Engineer: The target is a PilZ domain-containing protein from a Gammaproteobacteria bacterium, with this sequence: MTNFSDKPFREKRLFPRIVTQCQVLYRTPESKGWNVARLVDFSAIGMRIECDELLLLETPLSLQVKPCEDKVIPAISAEGRVVRCEPNADLRYEIACKLTKVSPA

The starting binder is a nanobody: QVQLQESGGGLVQAGGSLRLSCAASGGTRNILLVAWFRQAPGKAREFAAGIAIVFGEIDYEDSVKGRFTISRDNAKNTMYLQMNSLKPEDTAVYYCAASKTIDLEGYREPSSYSYWGKGTQVTVSS

Backbone model:
Amino acid sequence: MTNFSDKPFREKRLFPRIVTQCQVLYRTPESKGWNVARLVDFSAIGMRIECDELLLLETPLSLQVKPCEDKVIPAISAEGRVVRCEPNADLRYEIACKLTKVSPA
Amino acid sequence: QVQLQESGGGLVQAGGSLRLSCAASGGTRNILLVAWFRQAPGKAREFAAGIAIVFGEIDYEDSVKGRFTISRDNAKNTMYLQMNSLKPEDTAVYYCAASKTIDLEGYREPSSYSYWGKGTQVTVSS
């Protein structure tokens, strides 16, 4: 039987674990505008961000990654949903977002 | 407008090798996904290999994994498919394809790609 691959692009990560200085803008369906977060890491399997707000699991997110010190990464937009939200030591939240679509910003 | 041009196809004996090239021109700055598809006579166009450029991540269809290697030359806007250990069932027209968006659930489907080359014939004789 022809196997549909269980190995999507998203299973490998080639970017550094932490990309300092980069901003990500995000929105939930309830947002009035764009909220600012810090990009923790980014790959085909997902994006981790650090922000000031608790986001519930499965919350849809719209995201815009801004270019920073690494000009190799173009400005992109992404869609996804929250799959993990954990408080960190800085009274902020680390959010893992599973991505479903990526496009130019 | 993005334009894609394949080259490198031809006739080869089973067990042999070929290297396909796909040169991209036009507004290529925002291409995020490139892939090779192939279409055997009477069959649907099928994903063979792809690169999510923004992530540097690569995927292969199971029947070519280990035999085909996709790569990209960053400076030349050119994608390659090195095909080794070729089999008669690899006979097909090979197409390069590109997209400015990535559907992470559907990138193996031809409908996820907006730009296509004209194709190059690969024929593997037994």

How does it sit?

Analyst: All structures and outcomes here are computed rather than measured, with each replacement judged from a predicted interface. Numbering runs sequentially along each chain, without an antibody scheme.

CDR3 lies along a target strand, where binder I102 and L104 form backbone hydrogen bonds with target V102 and T100, respectively. CDR1 covers target V102 to P104. In CDR2, F55 rests on target F42, S43, A44 and V102, while V54 meets target P74 and E57 meets target A44.

Engineer: What does N30D+G50D do? N30 in CDR1 touches target P104, and G50 in CDR2 has no consistent contact.

Analyst: It is predicted to be very harmful. The variant has no reliable placement, so contacts cannot explain why. Charge beside a proline ring or crowding where glycine left room could each be responsible.

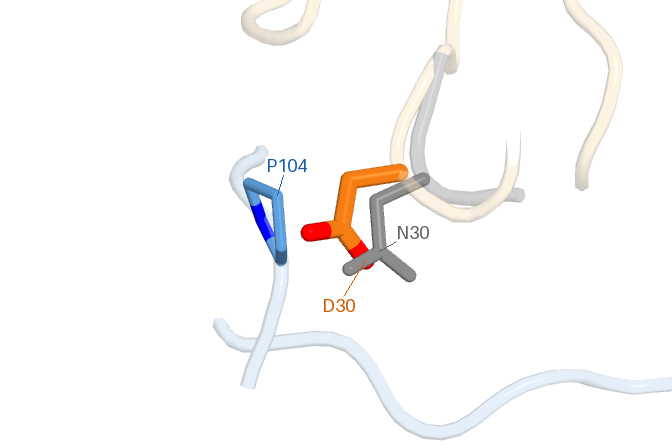
N30D is shown beside target P104, with the old side chain gray, the new one orange and the target blue. Throughout, dashed lines are the polar contacts of just the one model drawn; the text counts only contacts that most of the models share.

Engineer: And I102L? This CDR3 isoleucine lies against target V102 and bonds to its backbone.

Analyst: That is also predicted to be very harmful, and no dependable pose emerges. Isoleucine branches next to the backbone and favors an extended strand, so it may support the pairing in a way leucine cannot.

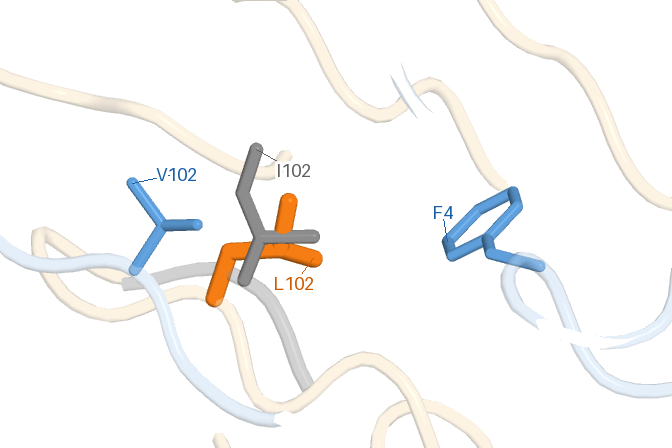
I102L is shown with target F4 and V102.

Engineer: What about F55W+I58Y in CDR2? F55 covers target F42 to A44 and V102, while I58 grazes target F9.

Analyst: The pair is predicted to be harmful. Its placement is uncertain. The larger rings may not fit, though neither can be blamed separately.

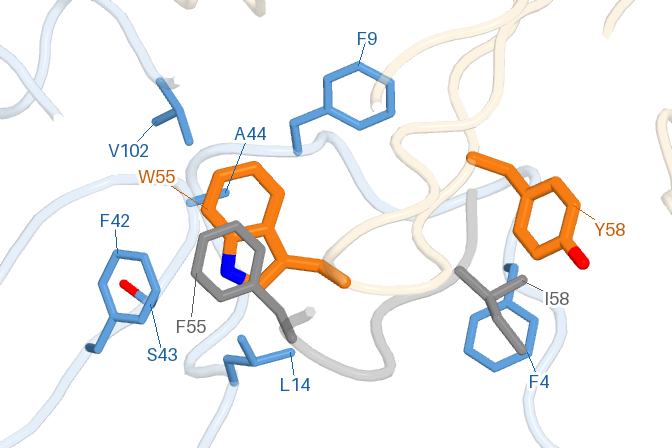
F55W+I58Y is shown with target F4, F9, L14, F42, S43, A44 and V102.

Engineer: A52, also in CDR2, has no regular target contact. How does A52L fare?

Analyst: It is predicted to be helpful and enters the parent sequence. Leucine only brushes target A44, which explains little. It may fill space beside the interface and steady the loop.

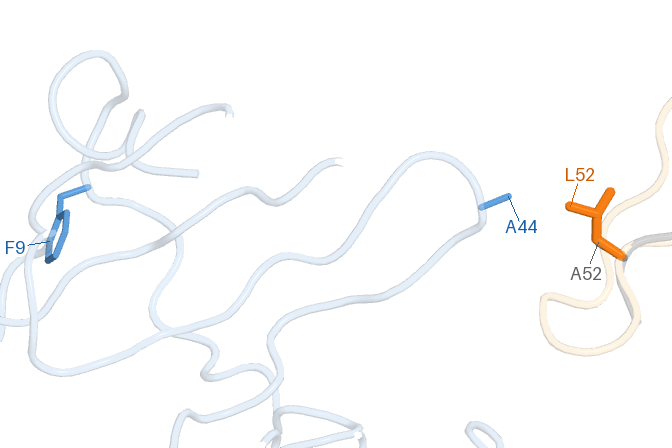
A52L is shown with target F9 and A44.

Engineer: What of G106T, at a CDR3 glycine with no lasting target contact?

Analyst: The prediction is neutral, so the parent sequence keeps glycine. Threonine finds no consistent partner either, and binder T101 loses its contact with target K101 at no apparent cost.

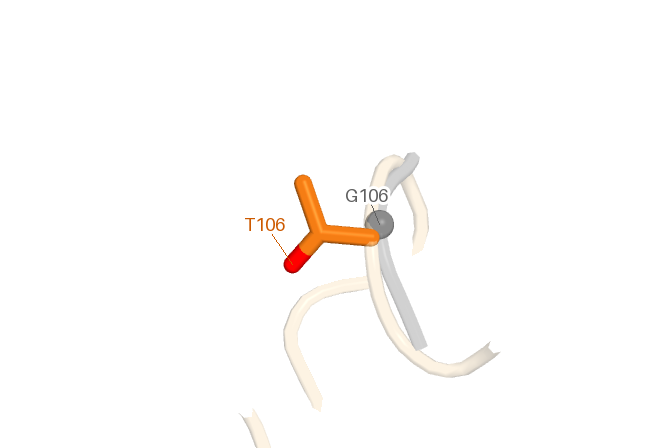
G106T is shown with no target residue near enough to draw.

Engineer: How about L32V+V54I? L32 in CDR1 spans target V102, S103 and P104, and V54 in CDR2 now meets target P74 and I76.

Analyst: Together they are predicted to be harmful. Binder V32 reaches only target P104, while I54 leaves target P74 and lies against I76, V102 and S103. Binder T101 also loses target K101. Valine may be too short to cover the strand, with isoleucine failing to compensate, but their effects are not separated.

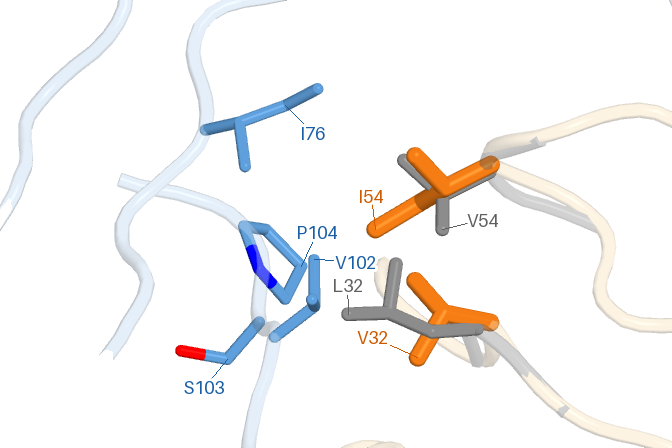
L32V+V54I is shown with target I76, V102, S103 and P104, the old binder overlaid on the new pose.

Engineer: And N30G+D103Y? Binder N30 rests on target P104, and D103 in CDR3 skims target T100.

Analyst: This variant is predicted to be helpful, and both replacements join A52L in the parent sequence. G30 only grazes target P104, while Y103 lies against target K101. Binder V54 gains target F42, binder K100 gains target P104, and F55 leaves target V102. An aromatic ring suits the long hydrocarbon stem of lysine, and glycine may let neighbors settle closer, so either could supply the benefit.

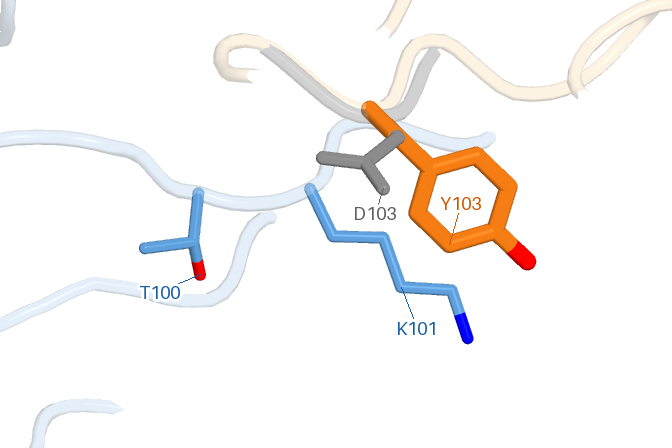
D103Y is shown with target T100 and K101.

Engineer: Binder T101 in CDR3 touches target K101. What happens with T101Y?

Analyst: It is predicted to be very harmful. Tyrosine keeps target K101 and adds S103, and binder F55 regains target V102, so the contacts do not explain the loss. Threonine's branched shape may help hold CDR3 extended.

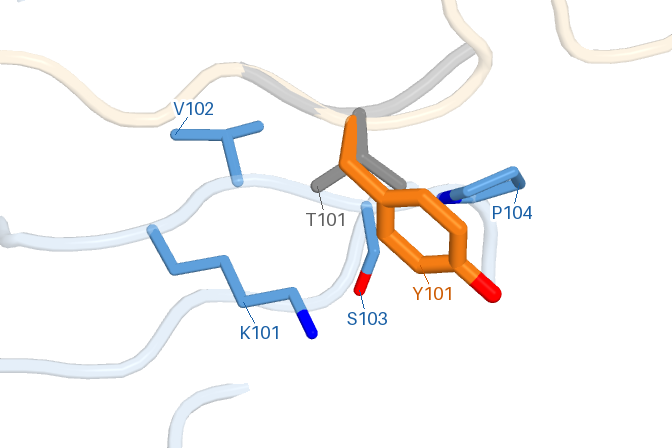
T101Y is shown with target K101, V102, S103 and P104.

Engineer: What does L32Y do, where the binder's leucine covers target V102 to P104?

Analyst: The predicted effect is harmful. Tyrosine retains those contacts and adds a hydrogen bond to the backbone of target A75. However, binder V54 loses target F42, and F55 loses a contact it has with target L99 in the parent sequence. The ring may gain its bond at the expense of CDR2's fit.

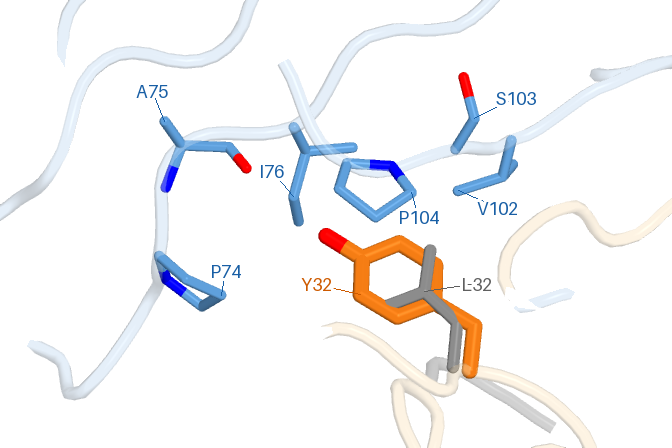
L32Y is shown with target P74, A75, I76, V102, S103 and P104.

Engineer: What about E57M+Y103K? E57 in CDR2 now touches target A44 and hydrogen-bonds to its backbone, and binder Y103 leans on target K101.

Analyst: That combination is predicted to be very harmful, leaving no trustworthy pose. Methionine cannot reproduce glutamate's hydrogen bond, and lysine would bring like charge near target K101. Either might account for it.

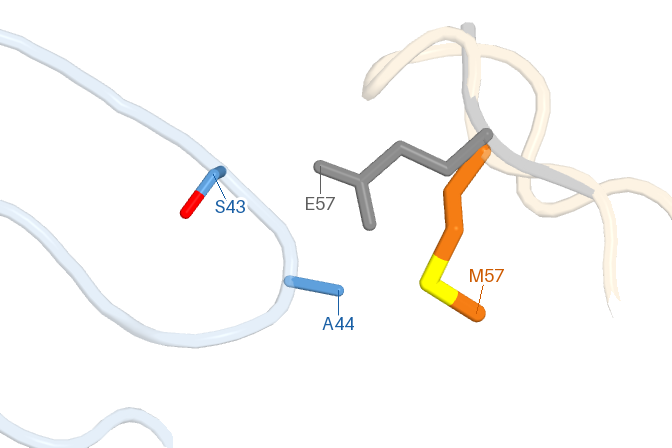
E57M is shown with target S43 and A44, the variant overlaid on the earlier design's pose.

Engineer: And G30Y+E57V? Binder G30 brushes target P104, while E57 has that bond to target A44.

Analyst: These are predicted to be harmful together. The binder shifts, with Y30 against target P104 and V57 scarcely reaching target A44. Binder V54 loses target F42 and L104 loses target A44, while F55 picks up target V102. The missing hydrogen bond or the bulk at position 30 could be the cause.

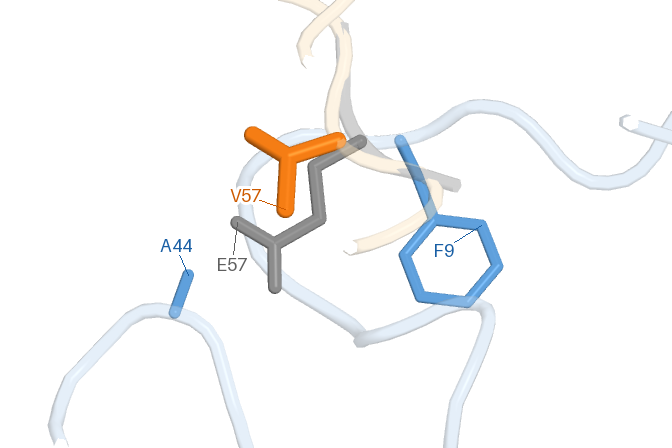
E57V is shown with target F9 and A44, the old binder overlaid on the new pose.

Engineer: How does L32Y+T101N fare? The original residues meet target V102 to P104 and target K101, respectively.

Analyst: It is predicted to be very harmful. Y32 keeps the strand contacts, again bonds to target A75 and also touches target I76. CDR2 loses the same contacts as with L32Y alone, F55 gains target V102, and binder N101 still meets target K101. Since L32Y alone costs less, asparagine probably adds harm, consistent with a preference for threonine's shape.

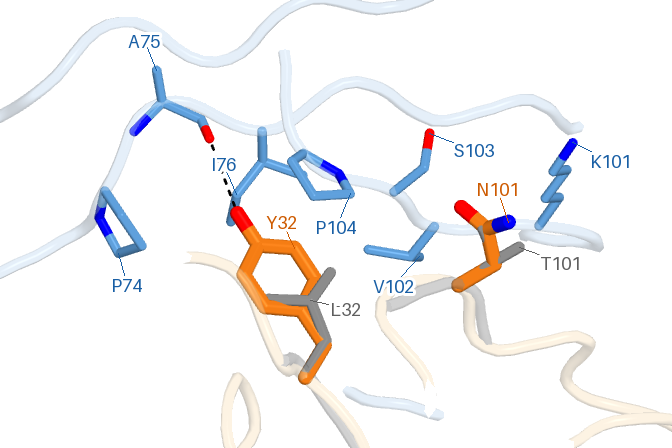
L32Y+T101N is shown with target P74, A75, I76, K101, V102, S103 and P104.

Engineer: What of L32I+K100E? Binder L32 spans target V102 to P104, and K100 in CDR3 rests on target P104.

Analyst: The prediction is that it is harmful. Isoleucine preserves leucine's contacts, E100 only skims target V102 to P104, and F55 regains target V102. Glutamate's shorter stem may cover the proline less well, though isoleucine's different branching could matter too.

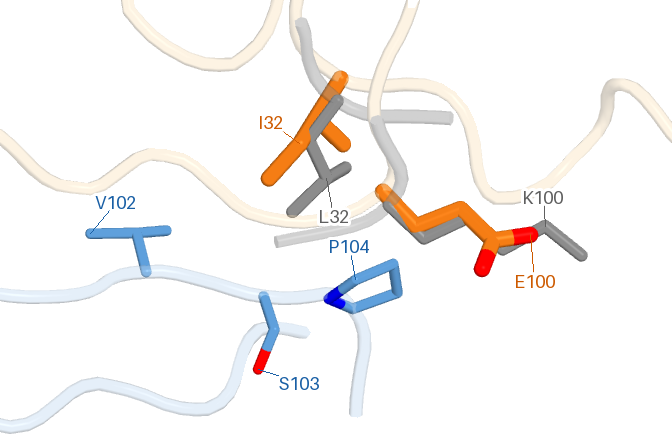
L32I+K100E is shown with target V102, S103 and P104.

Engineer: What does G106T do in the current parent sequence? That glycine still lacks a regular target contact.

Analyst: Here it is predicted to be helpful, and it is carried forward. Threonine makes no consistent contact, so the interface offers no direct explanation. It may restrict CDR3's flexibility in a way that pays off once N30G+D103Y is present, since it is neutral without them.

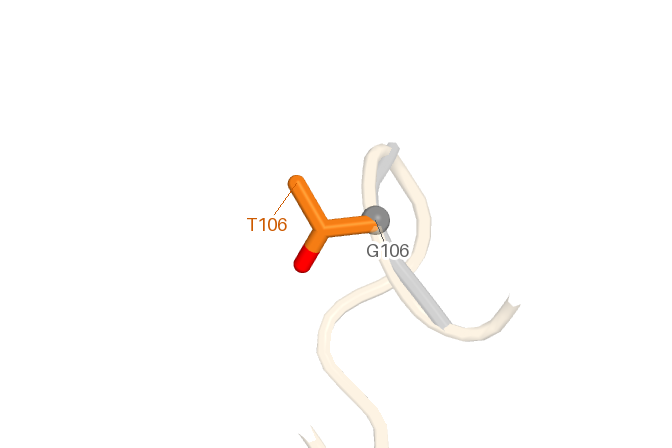
G106T is shown without target residues, as none lies close enough.

Engineer: And F55Y? This CDR2 ring sits against target F42, S43, A44 and L99.

Analyst: Adding that hydroxyl is predicted to be very harmful. Tyrosine keeps target F42 to A44 but trades L99 for V102, and binder E57 loses its hydrogen bond to target A44. The largely nonpolar patch may accommodate the hydroxyl poorly, nudging the loop aside.

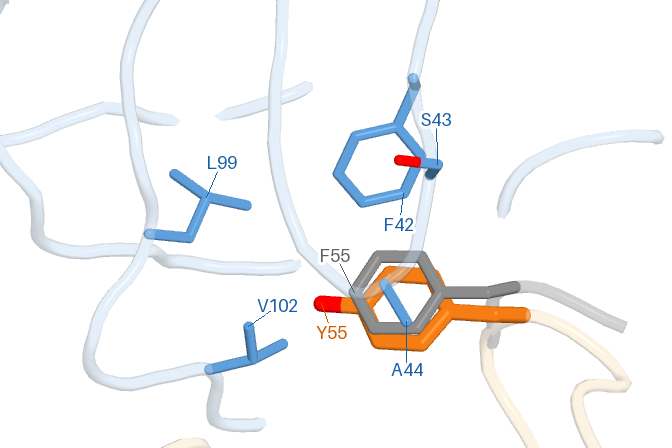
F55Y is shown with target F42, S43, A44, L99 and V102.

Engineer: What about L104F? This CDR3 leucine touches target A44, L99 and T100, pairing backbones with T100.

Analyst: It is predicted to be very harmful. Phenylalanine keeps all of that and reaches target K101 and V102, but binder V54 loses target F42 and F55 loses target L99. The larger side chain probably crowds CDR2, which shares this patch.

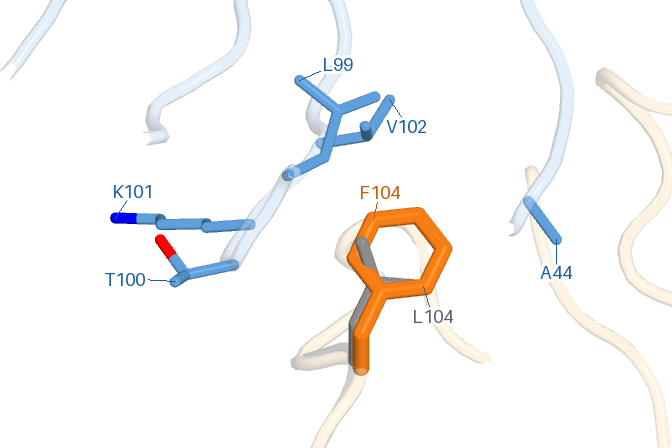
L104F is shown with target A44, L99, T100, K101 and V102, the old binder overlaid on the new pose.

Engineer: Which design comes out best overall?

Analyst: The one carrying N30G+A52L+D103Y+G106T. It is predicted to be far better than the start, with moderate confidence in its interface. Its sequence is: QVQLQESGGGLVQAGGSLRLSCAASGGTRGILLVAWFRQAPGKAREFAAGILIVFGEIDYEDSVKGRFTISRDNAKNTMYLQMNSLKPEDTAVYYCAASKTIYLETYREPSSYSYWGKGTQVTVSS

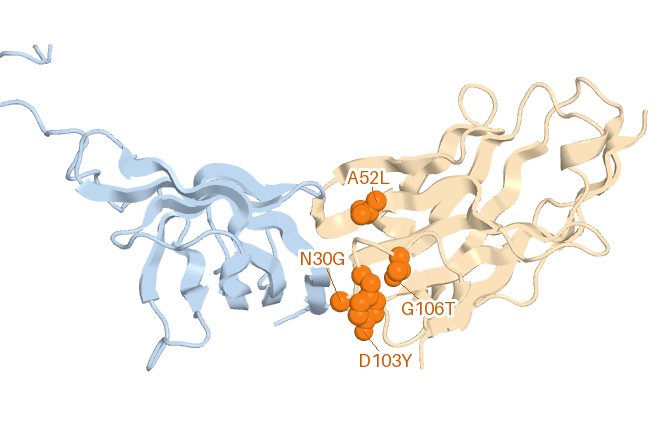
The final complex is shown with the target pale blue, the binder pale orange and the side chains that differ from the start as orange spheres.

Engineer: So what does this target want from a binder?

Analyst: The predictions favor a CDR3 that pairs with the target's strand at T100 and V102. On the binder, that means threonine at 101 and isoleucine at 102, both branched near the backbone, with leucine at 104. Around this they favor closely fitted nonpolar side chains: binder L32 over target V102 to P104, V54 against target F42, P74 and I76, and F55 on target F42 to A44 and L99.

Leucine at binder position 52 helps, as does threonine at 106 in the improved background. Binder G30, Y103 against target K101, K100 against target P104 and E57 bonded to target A44 are also favored, though the evidence for them, as for V54, comes from paired replacements.

The predictions disfavor aromatic rings at binder positions 32, 101 and 104, a hydroxyl on the ring at 55, and even leucine at 102. They favor preserving CDR2's fit over adding contacts that disturb it.